The binder, an antibody Fv, covered a patch of β-strands and adjoining loops on the C1q domain of mouse Multimerin-2, where hydrophobic side chains lay beside charged ones. All structures and changes in binding described here were computed, not measured.

Target: ETGSPVAFYAGSSEGATALQMVKFNTTSINVGSSYFPEHGYFRAPKRGVYLFAVSITFGPGPGMGQLVFEGHHRVPVYSTEQRGGSTATTFAMVELQKGERAWFELIQGSATKGSQPGTAFGGFLMFKT

Starting design: VH: QVQLQESGPGLVKPSQTLSLTCSFSGFSLNNPSNGFGWIRQPSGKGLEWLAHIYFLDAKVYNPSLKSRLTISKDTSKNQVSLKITSVTAADTAVYFCAHANIRRRALDYWGQGTLVTVSS VL: DIQMTQSTSSLSASVGDRVTITCRASQSISYDLNWYQQKPGKAVKLLIYYAKKLQSGVPSRFSGSGSGTDYTLTISSLQQEDFATYFCQQATPSSSTFGQGTKLEIK

Folding the sequences together gives this model.
């Protein structure tokens, strides 16, 4: 019943602008080596239910992005703040098959680097199925 | 009930600007899951995506046509518009607008389309 | 730039047949693949999103499968109302590309 743990947490040293998959490159946790900072995605090493969260500090003007899970619904995060510096957060629980990936896409605006972990992406395996 | 209806000029002369409007109802512009796409179909041919506009006014264009396209929205009129500059006979097509479901990344409701003919 | 190819432009089939329509991407698209149905005089209808998820209100005889570059739409028992043209579509935040379409005709 106890399995090898899977967890990651990474920030962004440079921020990002739309339109792109955001590379969260400053990995502080990568247990199970399932997050790929050179690419900016997580790949599920096991079938199971995972929790993912993203926190984005948006730059000036409206911003929007979404968590992406291969083959599943996207989960949006956005801010309408004009001044910038607003941080928005979303999370999802999702069942992934082995090899399915998760990442964050920035659709509008910019994500600033801030004091870490002001712009960050993380998750963990809650349980296998 | 989501509904979309295209409106266009029917006939446009070469080198002019083609202007299209999509009127919609049955959903809210202040929901981040809602966006709009424009698609066209020349007679007897396939579908060609032209542009998307997202909830917060981000705009994405087909790269092969980007220099000639402008997408915009008018929230006071519940309308989305597309302009195509410097039209030629190759722009003759049925033009569709569609609701873009951001979470599904799919065009889940389409208008019936409007024919635009480019002819001297 | 991702190109979507539906190599079969038309198929003939009879009511009750199992029909498979294929779509190939020029590079891996990680399930960012949708299927649409177009009938003359009707609005285009979304059938399948994320390669295999059934849109609400679409009959369960429709299903999607595939991964990487190769995707299929299957109609398990063809009905009279299923004769139409079917398009695949790849979509990313920055682009969207349709296949050429496959027309399904009465045999």
């Amino acid at each position: 019943e106890t399995g090898s743990p899977v967890a990651f947490y990474a920030g962004s040293s440079e921020g990002a602008t739309a339109l792109q998959m955001v590379k969260f490159n400053t990995t502080s946790i990568n247990v199970g080596s399932s997050y790929f900072p050179e690419h900016g995605y997580f790949r599920a090493p096991k079938r199971g239910v995972y929790l993912f969260a993203v926190s984005i500090t948006f730059g000036p003007g409206p911003g929007m992005g979404q968590l992406v899970f291969e083959g599943h619904h996207r989960v949006p995060v956005y801010s309408t703040e004009q001044r910038g510096g607003s941080t928005a957060t979303t999370f999802a629980m999702v069942e992934l098959q082995k090899g399915e990936r998760a990442w964050f896409e920035l659709i509008q605006g910019s994500a600033t680097k801030g004091s870490q972990p002001g712009t960050a992406f993380g998750g963990f395996l809650m349980f296998k199925t | 009930q989501v509904q979309l209806q295209e409106s266009g000029p029917g006939l446009v002369k070469p080198s002019q600007t083609l202007s299209l409007t999509c009127s919609f109802s049955g959903f809210s512009l202040n929901n981040p899951s809602n966006g709009f796409g424009w698609i066209r179909q020349p007679s007897g041919k396939g579908l060609e995506w032209l542009a998307h506009i997202y909830f917060l006014d981000a705009k994405v264009y087909n790269p092969s046509l980007k220099s000639r396209l402008t997408i915009s929205k008018d929230t006071s009129k519940n309308q989305v518009s597309l302009k195509i500059t410097s039209v030629t006979a190759a722009d003759t097509a049925v033009y569709f607008c569609a609701h873009a479901n951001i979470r599904r990344r799919a065009l889940d409701y389409w208008g019936q389309g409007t024919l635009v003919t480019v002819s001297s | 730039d991702i190109q979507m190819t539906q190599s079969t432009s038309s198929l003939s089939a009879s009511v009750g047949d199992r029909v498979t329509i294929t779509c190939r991407a020029s590079q891996s698209i990680s399930y960012d693949l949708n299927w649409y149905q177009q009938k003359p005089g009707k609005a285009v209808k979304l059938l399948i999103y994320y390669a295999k998820k059934l849109q609400s209100g679409v009959p369960s005889r429709f299903s999607g499968s595939g991964s990487g570059t190769d995707y299929t739409l299957t109609i398990s028992s063809l009905q009279q109302e299923d004769f139409a043209t079917y398009f695949c579509q790849q979509a990313t935040p920055s682009s969207s590309t349709f296949g050429q379409g496959t027309k399904l005709e009465i045999k």

Residues are numbered sequentially along each chain. At the start, heavy CDR-H2 lay against target Leu19, Pro62, Tyr78, Ile107 and Gln108. Heavy CDR-H3 and light Asp32 met at target Arg74, and the light chain covered target Glu70 to His73. Each trial edited the best design so far, the incumbent, and was compared with it.

Trial 1 made heavy Arg104→Lys + light Pro93→Ile. The predicted hold on the target was neither tighter nor looser. Light Pro93, in CDR-L3, had rested on target Glu105, and isoleucine also reached target Leu19 and Gln20. Heavy position 104 only grazed the target with either side chain. The starting design stayed.

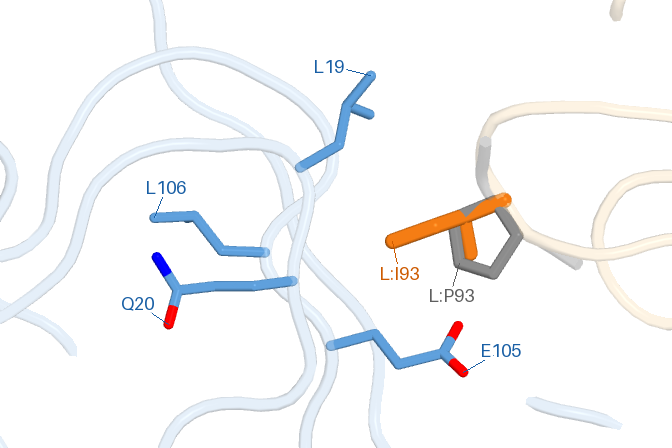
Light Pro93→Ile, old side chain in gray and new in orange, with target Leu19, Gln20 and Glu105 in blue. Only one of the repeated predictions is pictured each time, with dashes for its possible hydrogen bonds; the text follows the consensus of the predictions, so the two can differ.

In trial 2, with heavy Arg103→Gln + light Pro93→Ile, recognition of the target was predicted to improve. Heavy Gln103 kept a backbone hydrogen bond to target Arg74 and leaned on that residue instead of target Pro76. Light Ile93 touched target Leu19, Glu105 and Ile107. Wider hydrophobic cover and less positive charge may both have helped, but neither edit was tested alone. Both were carried forward.

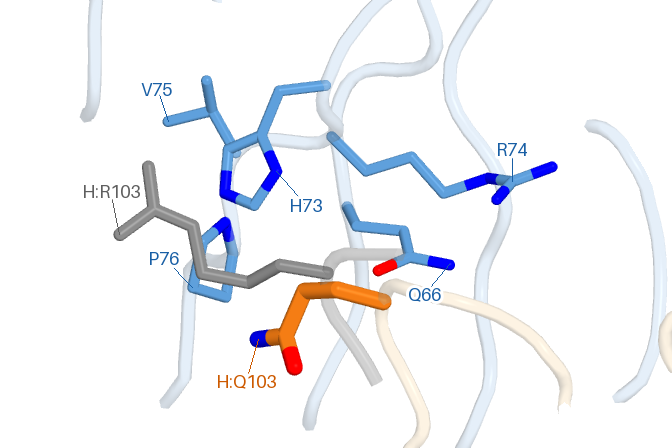
Heavy Arg103→Gln with target Gln66, Arg74 and Pro76.

When trial 3 introduced heavy Arg104→Lys + light Ile93→Pro, modelled binding was essentially unchanged. Proline only brushed the residues that isoleucine had covered, and lysine remained peripheral. New contacts, including heavy Leu56 against target Tyr78, may have compensated. Neither edit was kept.

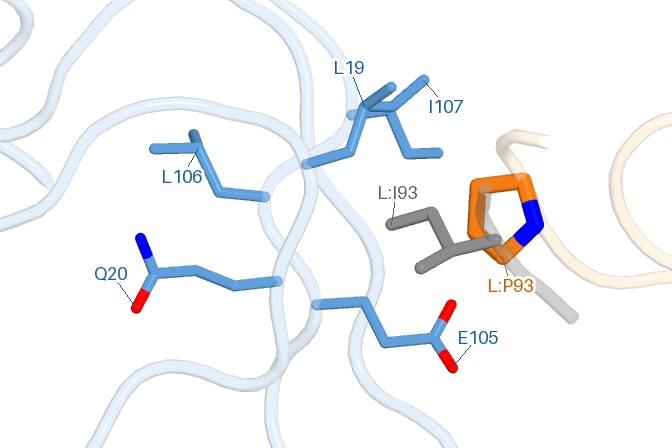
Light Ile93→Pro with target Leu19, Glu105 and Ile107.

Trial 4 tested heavy Ala58→Leu + light Tyr50→Glu. The computed hold was looser. Light Tyr50, in CDR-L2, had lain against target Gly71, His72 and Arg74, and glutamate exchanged that for a salt bridge to the arginine. Heavy Leu58 reached target Ile107 but lost alanine's backbone hydrogen bond to target Gln108. Either loss could have outweighed the gains, and the incumbent stood.

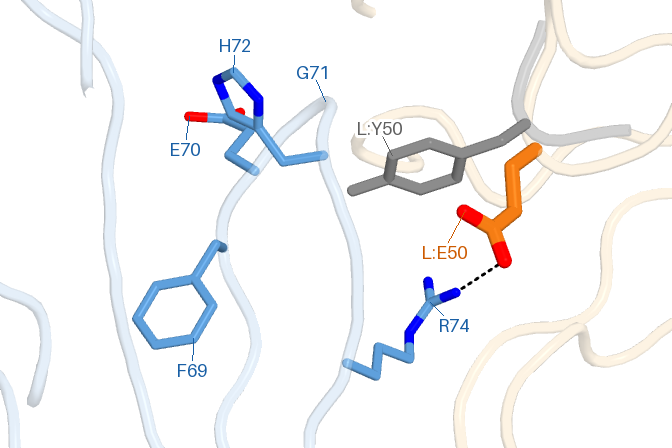
Light Tyr50→Glu with target Gly71, His72 and Arg74.

With heavy Ile102→Asn + light Asp32→Glu + light Tyr50→Arg in trial 5, recognition was expected to deteriorate. Light Glu32 preserved the salt bridge to target Arg74, but light Arg50 replaced aromatic packing with a positive charge near that same arginine. Heavy position 102 moved from target Met64 to Ile107, and the whole binder shifted. Repulsion was a plausible contributor, and the edits were dropped.

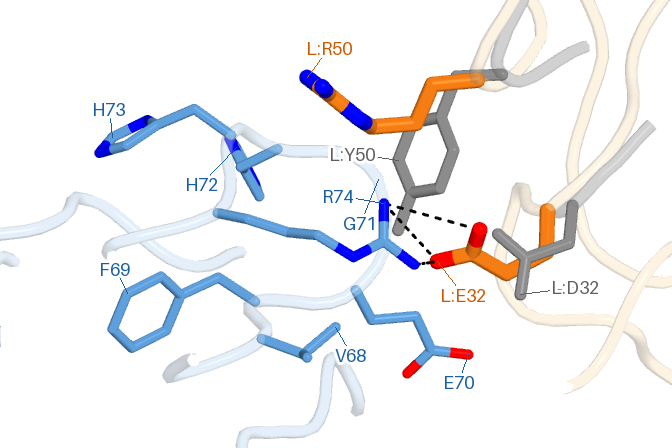
Light Tyr50→Arg + light Asp32→Glu with target Gly71, His72 and Arg74.

When heavy Asp57→Gly + light Ile93→Pro were introduced in trial 6, predicted binding stayed much the same. Heavy position 57 hardly met target Gln108 before or after. Proline retained only the contact with target Ile107, a loss perhaps offset by a new backbone hydrogen bond from heavy Ile102 to target Gln66. The incumbent remained.

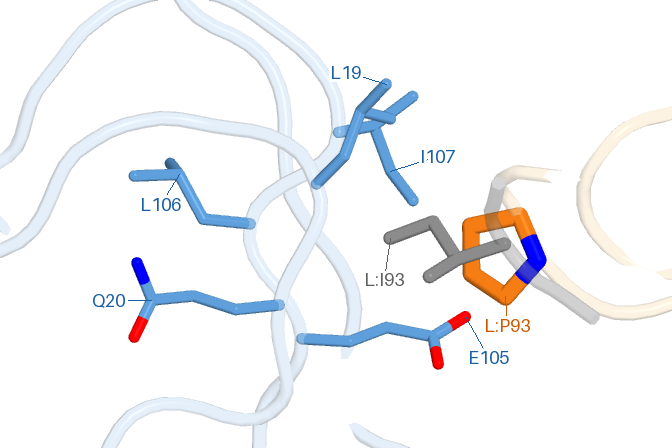
Light Ile93→Pro with target Leu19, Gln20, Glu105 and Ile107.

Trial 7 made heavy Val60→Trp + heavy Gln103→Phe. The modelled hold neither tightened nor loosened. Tryptophan sat on target Leu19 as valine had. Phenylalanine spread over target Met64, Gln66, Pro76 and Ile107, well beyond glutamine's reach, but heavy Tyr54 left target Ile107 and light Ser30 lost its hydrogen bond to target Glu70. Contact seemed to have been redistributed, and neither edit was adopted.

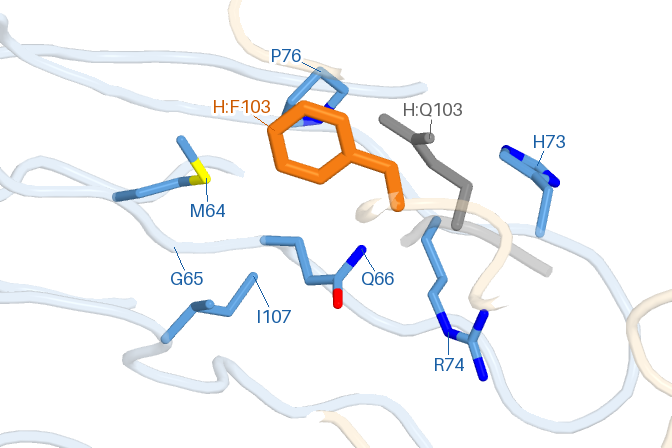
Heavy Gln103→Phe with target Met64, Gln66, Pro76 and Ile107.

In trial 8, with heavy Leu56→His + light Ser94→Leu, recognition was predicted to worsen. Histidine kept leucine's contact with target Pro62 and its backbone hydrogen bond to target Gln108, but no longer nestled against that glutamine. Light position 94 touched target Leu19 either way. Elsewhere, light Ser30 lost hydrogen bonds to target Glu70 and Arg101, so the cost may have been partly indirect. Both edits were discarded.

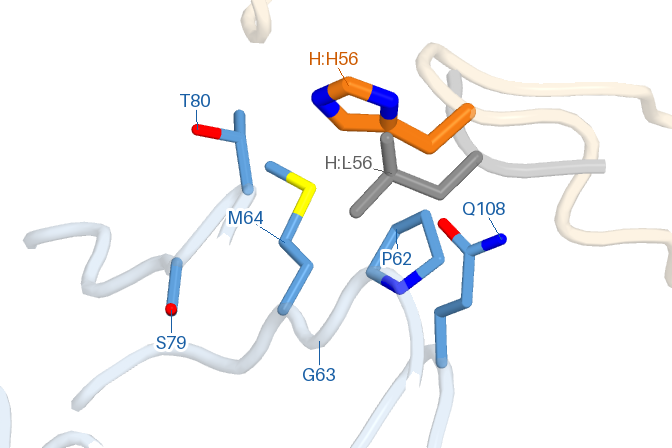
Heavy Leu56→His with target Pro62 and Gln108.

When trial 9 introduced heavy Asp57→Gly + heavy Gln103→Arg, computed binding was left about where it had been. Glycine stayed at the margin, while the restored arginine hydrogen-bonded to the backbone of target Arg74. Each edit from trial 2 had now been reversed, alongside another change, without evident cost, so neither could claim that gain alone. The incumbent was retained.

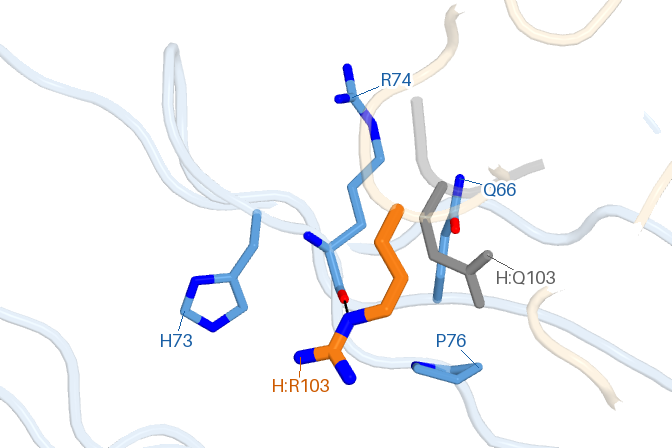
Heavy Gln103→Arg with target His73, Arg74 and Pro76.

Trial 10 combined heavy Arg104→Glu + heavy Arg105→His + light Ile93→Val. The predicted hold was looser. Heavy Arg105 had formed a salt bridge with target Glu105, whereas histidine hydrogen-bonded to target Gln66 and Arg74. Heavy Glu104 found no lasting partner, and the smaller light Val93 touched only target Ile107. The losses may have added up, and the set was rejected.

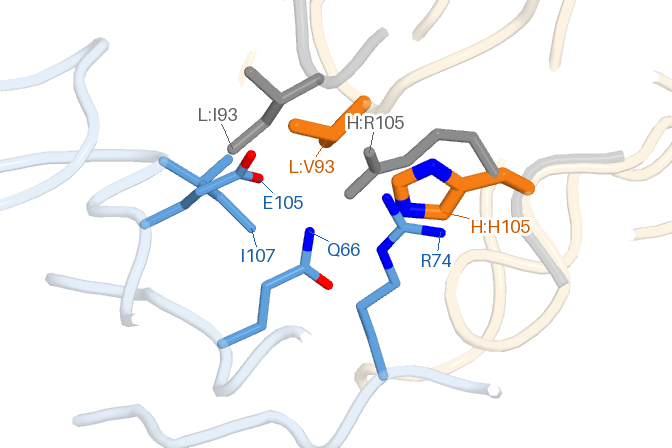
Light Ile93→Val + heavy Arg105→His, with the old binder laid onto the new pose, beside target Gln66, Arg74, Glu105 and Ile107.

With heavy Asp57→Tyr + heavy Arg105→Tyr in trial 11, recognition was expected to decline. Heavy Tyr57 only skimmed target Gln108, as aspartate had. Heavy Tyr105 traded the salt bridge for hydrogen bonds to target Gln66 and Glu105 and rested on target Arg74, while light Ile93 lost target Ile107. As in trial 10, a ring may have fitted poorly here. The incumbent stayed.

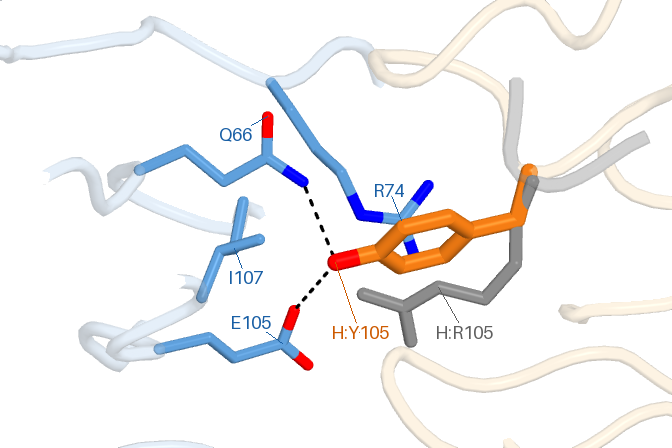
Heavy Arg105→Tyr with target Gln66, Arg74 and Glu105.

When trial 12 introduced heavy Arg104→Lys + light Ser94→Arg, modelled binding improved. Light Arg94 kept serine's contact with target Leu19 and added a hydrogen bond to its backbone, something a long side chain rich in donors does readily. Heavy Lys104 gained a backbone hydrogen bond to target Arg74, and light Lys53 bonded to the backbone of target His72. The lysine edit had brought no gain in two earlier pairings, which hinted at light Arg94 without isolating it. Both edits joined the incumbent.

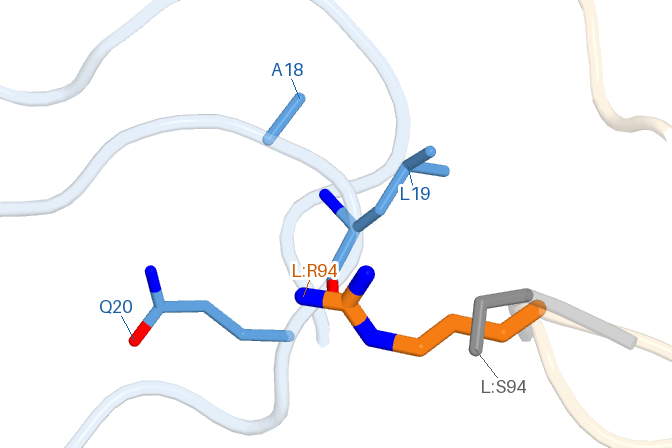
Light Ser94→Arg with target Ala18, Leu19 and Gln20.

Trial 13 made heavy Asp57→Gly + heavy Ile102→Leu. The computed hold was slightly looser. Heavy Asp57 now had a backbone hydrogen bond to target Gln108, and glycine lost it, perhaps explaining why a previously tolerated edit accompanied a small decline. Leucine also exchanged isoleucine's contact with target Met64 for target Gln66 and Ile107. Neither edit was kept.

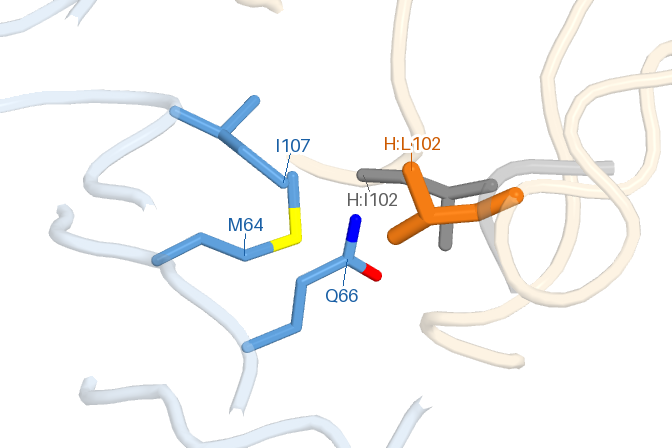
Heavy Ile102→Leu with target Met64, Gln66 and Ile107.

In trial 14, with heavy Gln103→Glu + heavy Arg105→Asn + light Tyr31→Arg, recognition was predicted to improve. Heavy Glu103 paired backbone to backbone with target Arg74, and heavy Asn105 lay against that residue without arginine's like charge. In CDR-L1, light Tyr31 had touched target Glu70 and Gly71; arginine kept the latter and formed a salt bridge with target Glu100. Better charge matching was a likely reason, and the salt bridge to target Glu105 proved dispensable in this combination. All three edits were carried forward.

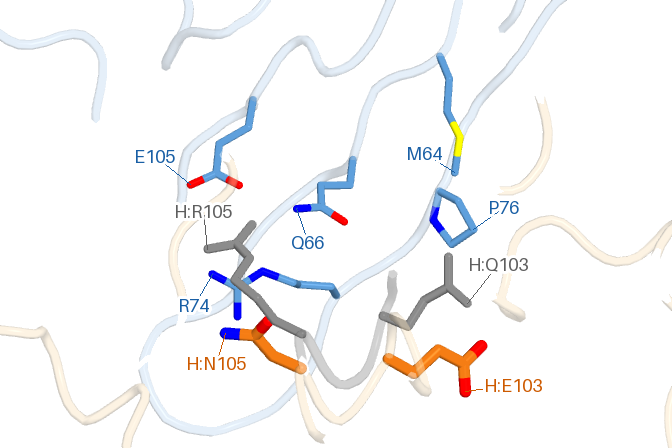
Heavy Gln103→Glu + heavy Arg105→Asn with target Gln66, Arg74 and Glu105.

When trial 15 introduced light Ser30→Val + light Tyr50→His + light Ile93→Val, predicted binding was greatly weakened. Light Val30 reached target Trp103 but lost serine's hydrogen bond to target Arg101. Light His50 still covered target Gly71 to His73, but bonded to the backbone of target His72 instead of to target Arg74. Light Val93 kept isoleucine's partners. Losing the two hydroxyl groups may have mattered, though the contacts did not fully explain so large a fall. The edits were discarded.

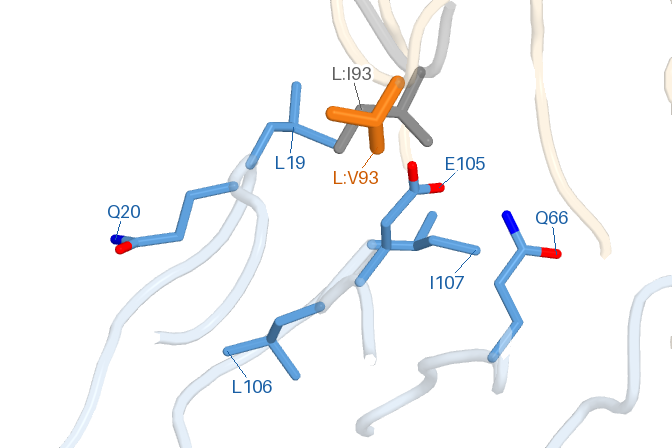
Light Ile93→Val with target Leu19, Gln20 and Glu105.

The design from trial 14 was the best overall, with a confidently modelled interface and far better predicted binding than the start. It carried heavy Arg103→Glu + heavy Arg104→Lys + heavy Arg105→Asn + light Tyr31→Arg + light Pro93→Ile + light Ser94→Arg.

Final design: VH: QVQLQESGPGLVKPSQTLSLTCSFSGFSLNNPSNGFGWIRQPSGKGLEWLAHIYFLDAKVYNPSLKSRLTISKDTSKNQVSLKITSVTAADTAVYFCAHANIEKNALDYWGQGTLVTVSS VL: DIQMTQSTSSLSASVGDRVTITCRASQSISRDLNWYQQKPGKAVKLLIYYAKKLQSGVPSRFSGSGSGTDYTLTISSLQQEDFATYFCQQATIRSSTFGQGTKLEIK

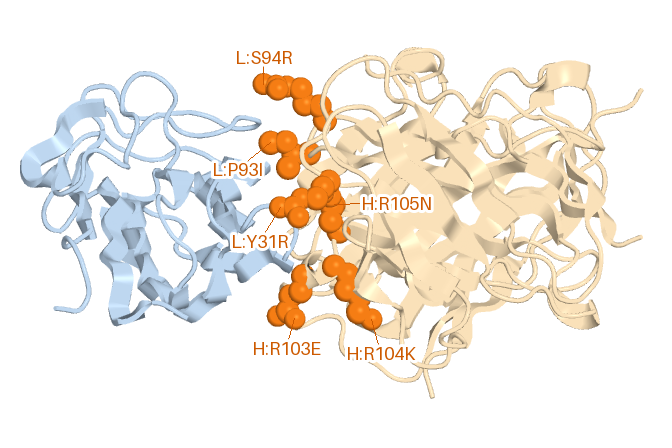
The whole final complex, with the target pale blue, the binder pale orange and side chains that differ from the start as orange spheres.

The predictions favored acidic or neutral polar neighbours for target Arg74: light Asp32 for the salt bridge, light Tyr50 for a hydrogen bond and a ring over target Gly71 to His73, heavy Glu103 for backbone pairing, and a compact heavy Asn105. They favored arginine at light 31, facing target Glu100, and at light 94, reaching the backbone of target Leu19, with a small hydroxyl side chain at light 30 for target Arg101. Hydrophobic cover came from light Ile93 on target Leu19 and from heavy Pro32, Tyr54, Phe55 and Leu56 across target Pro62, Met64, Tyr78 and Ile107, while the backbones of heavy Leu56 and Ala58 held target Gln108.

Because edits came in groups, the cautions were inferences too. The predictions disfavored sets that replaced light Tyr50, removed the hydroxyl at light 30, put a ring at heavy 105, or altered heavy Leu56 or Ala58. Extra bulk at heavy 60 and 103 brought no predicted gain.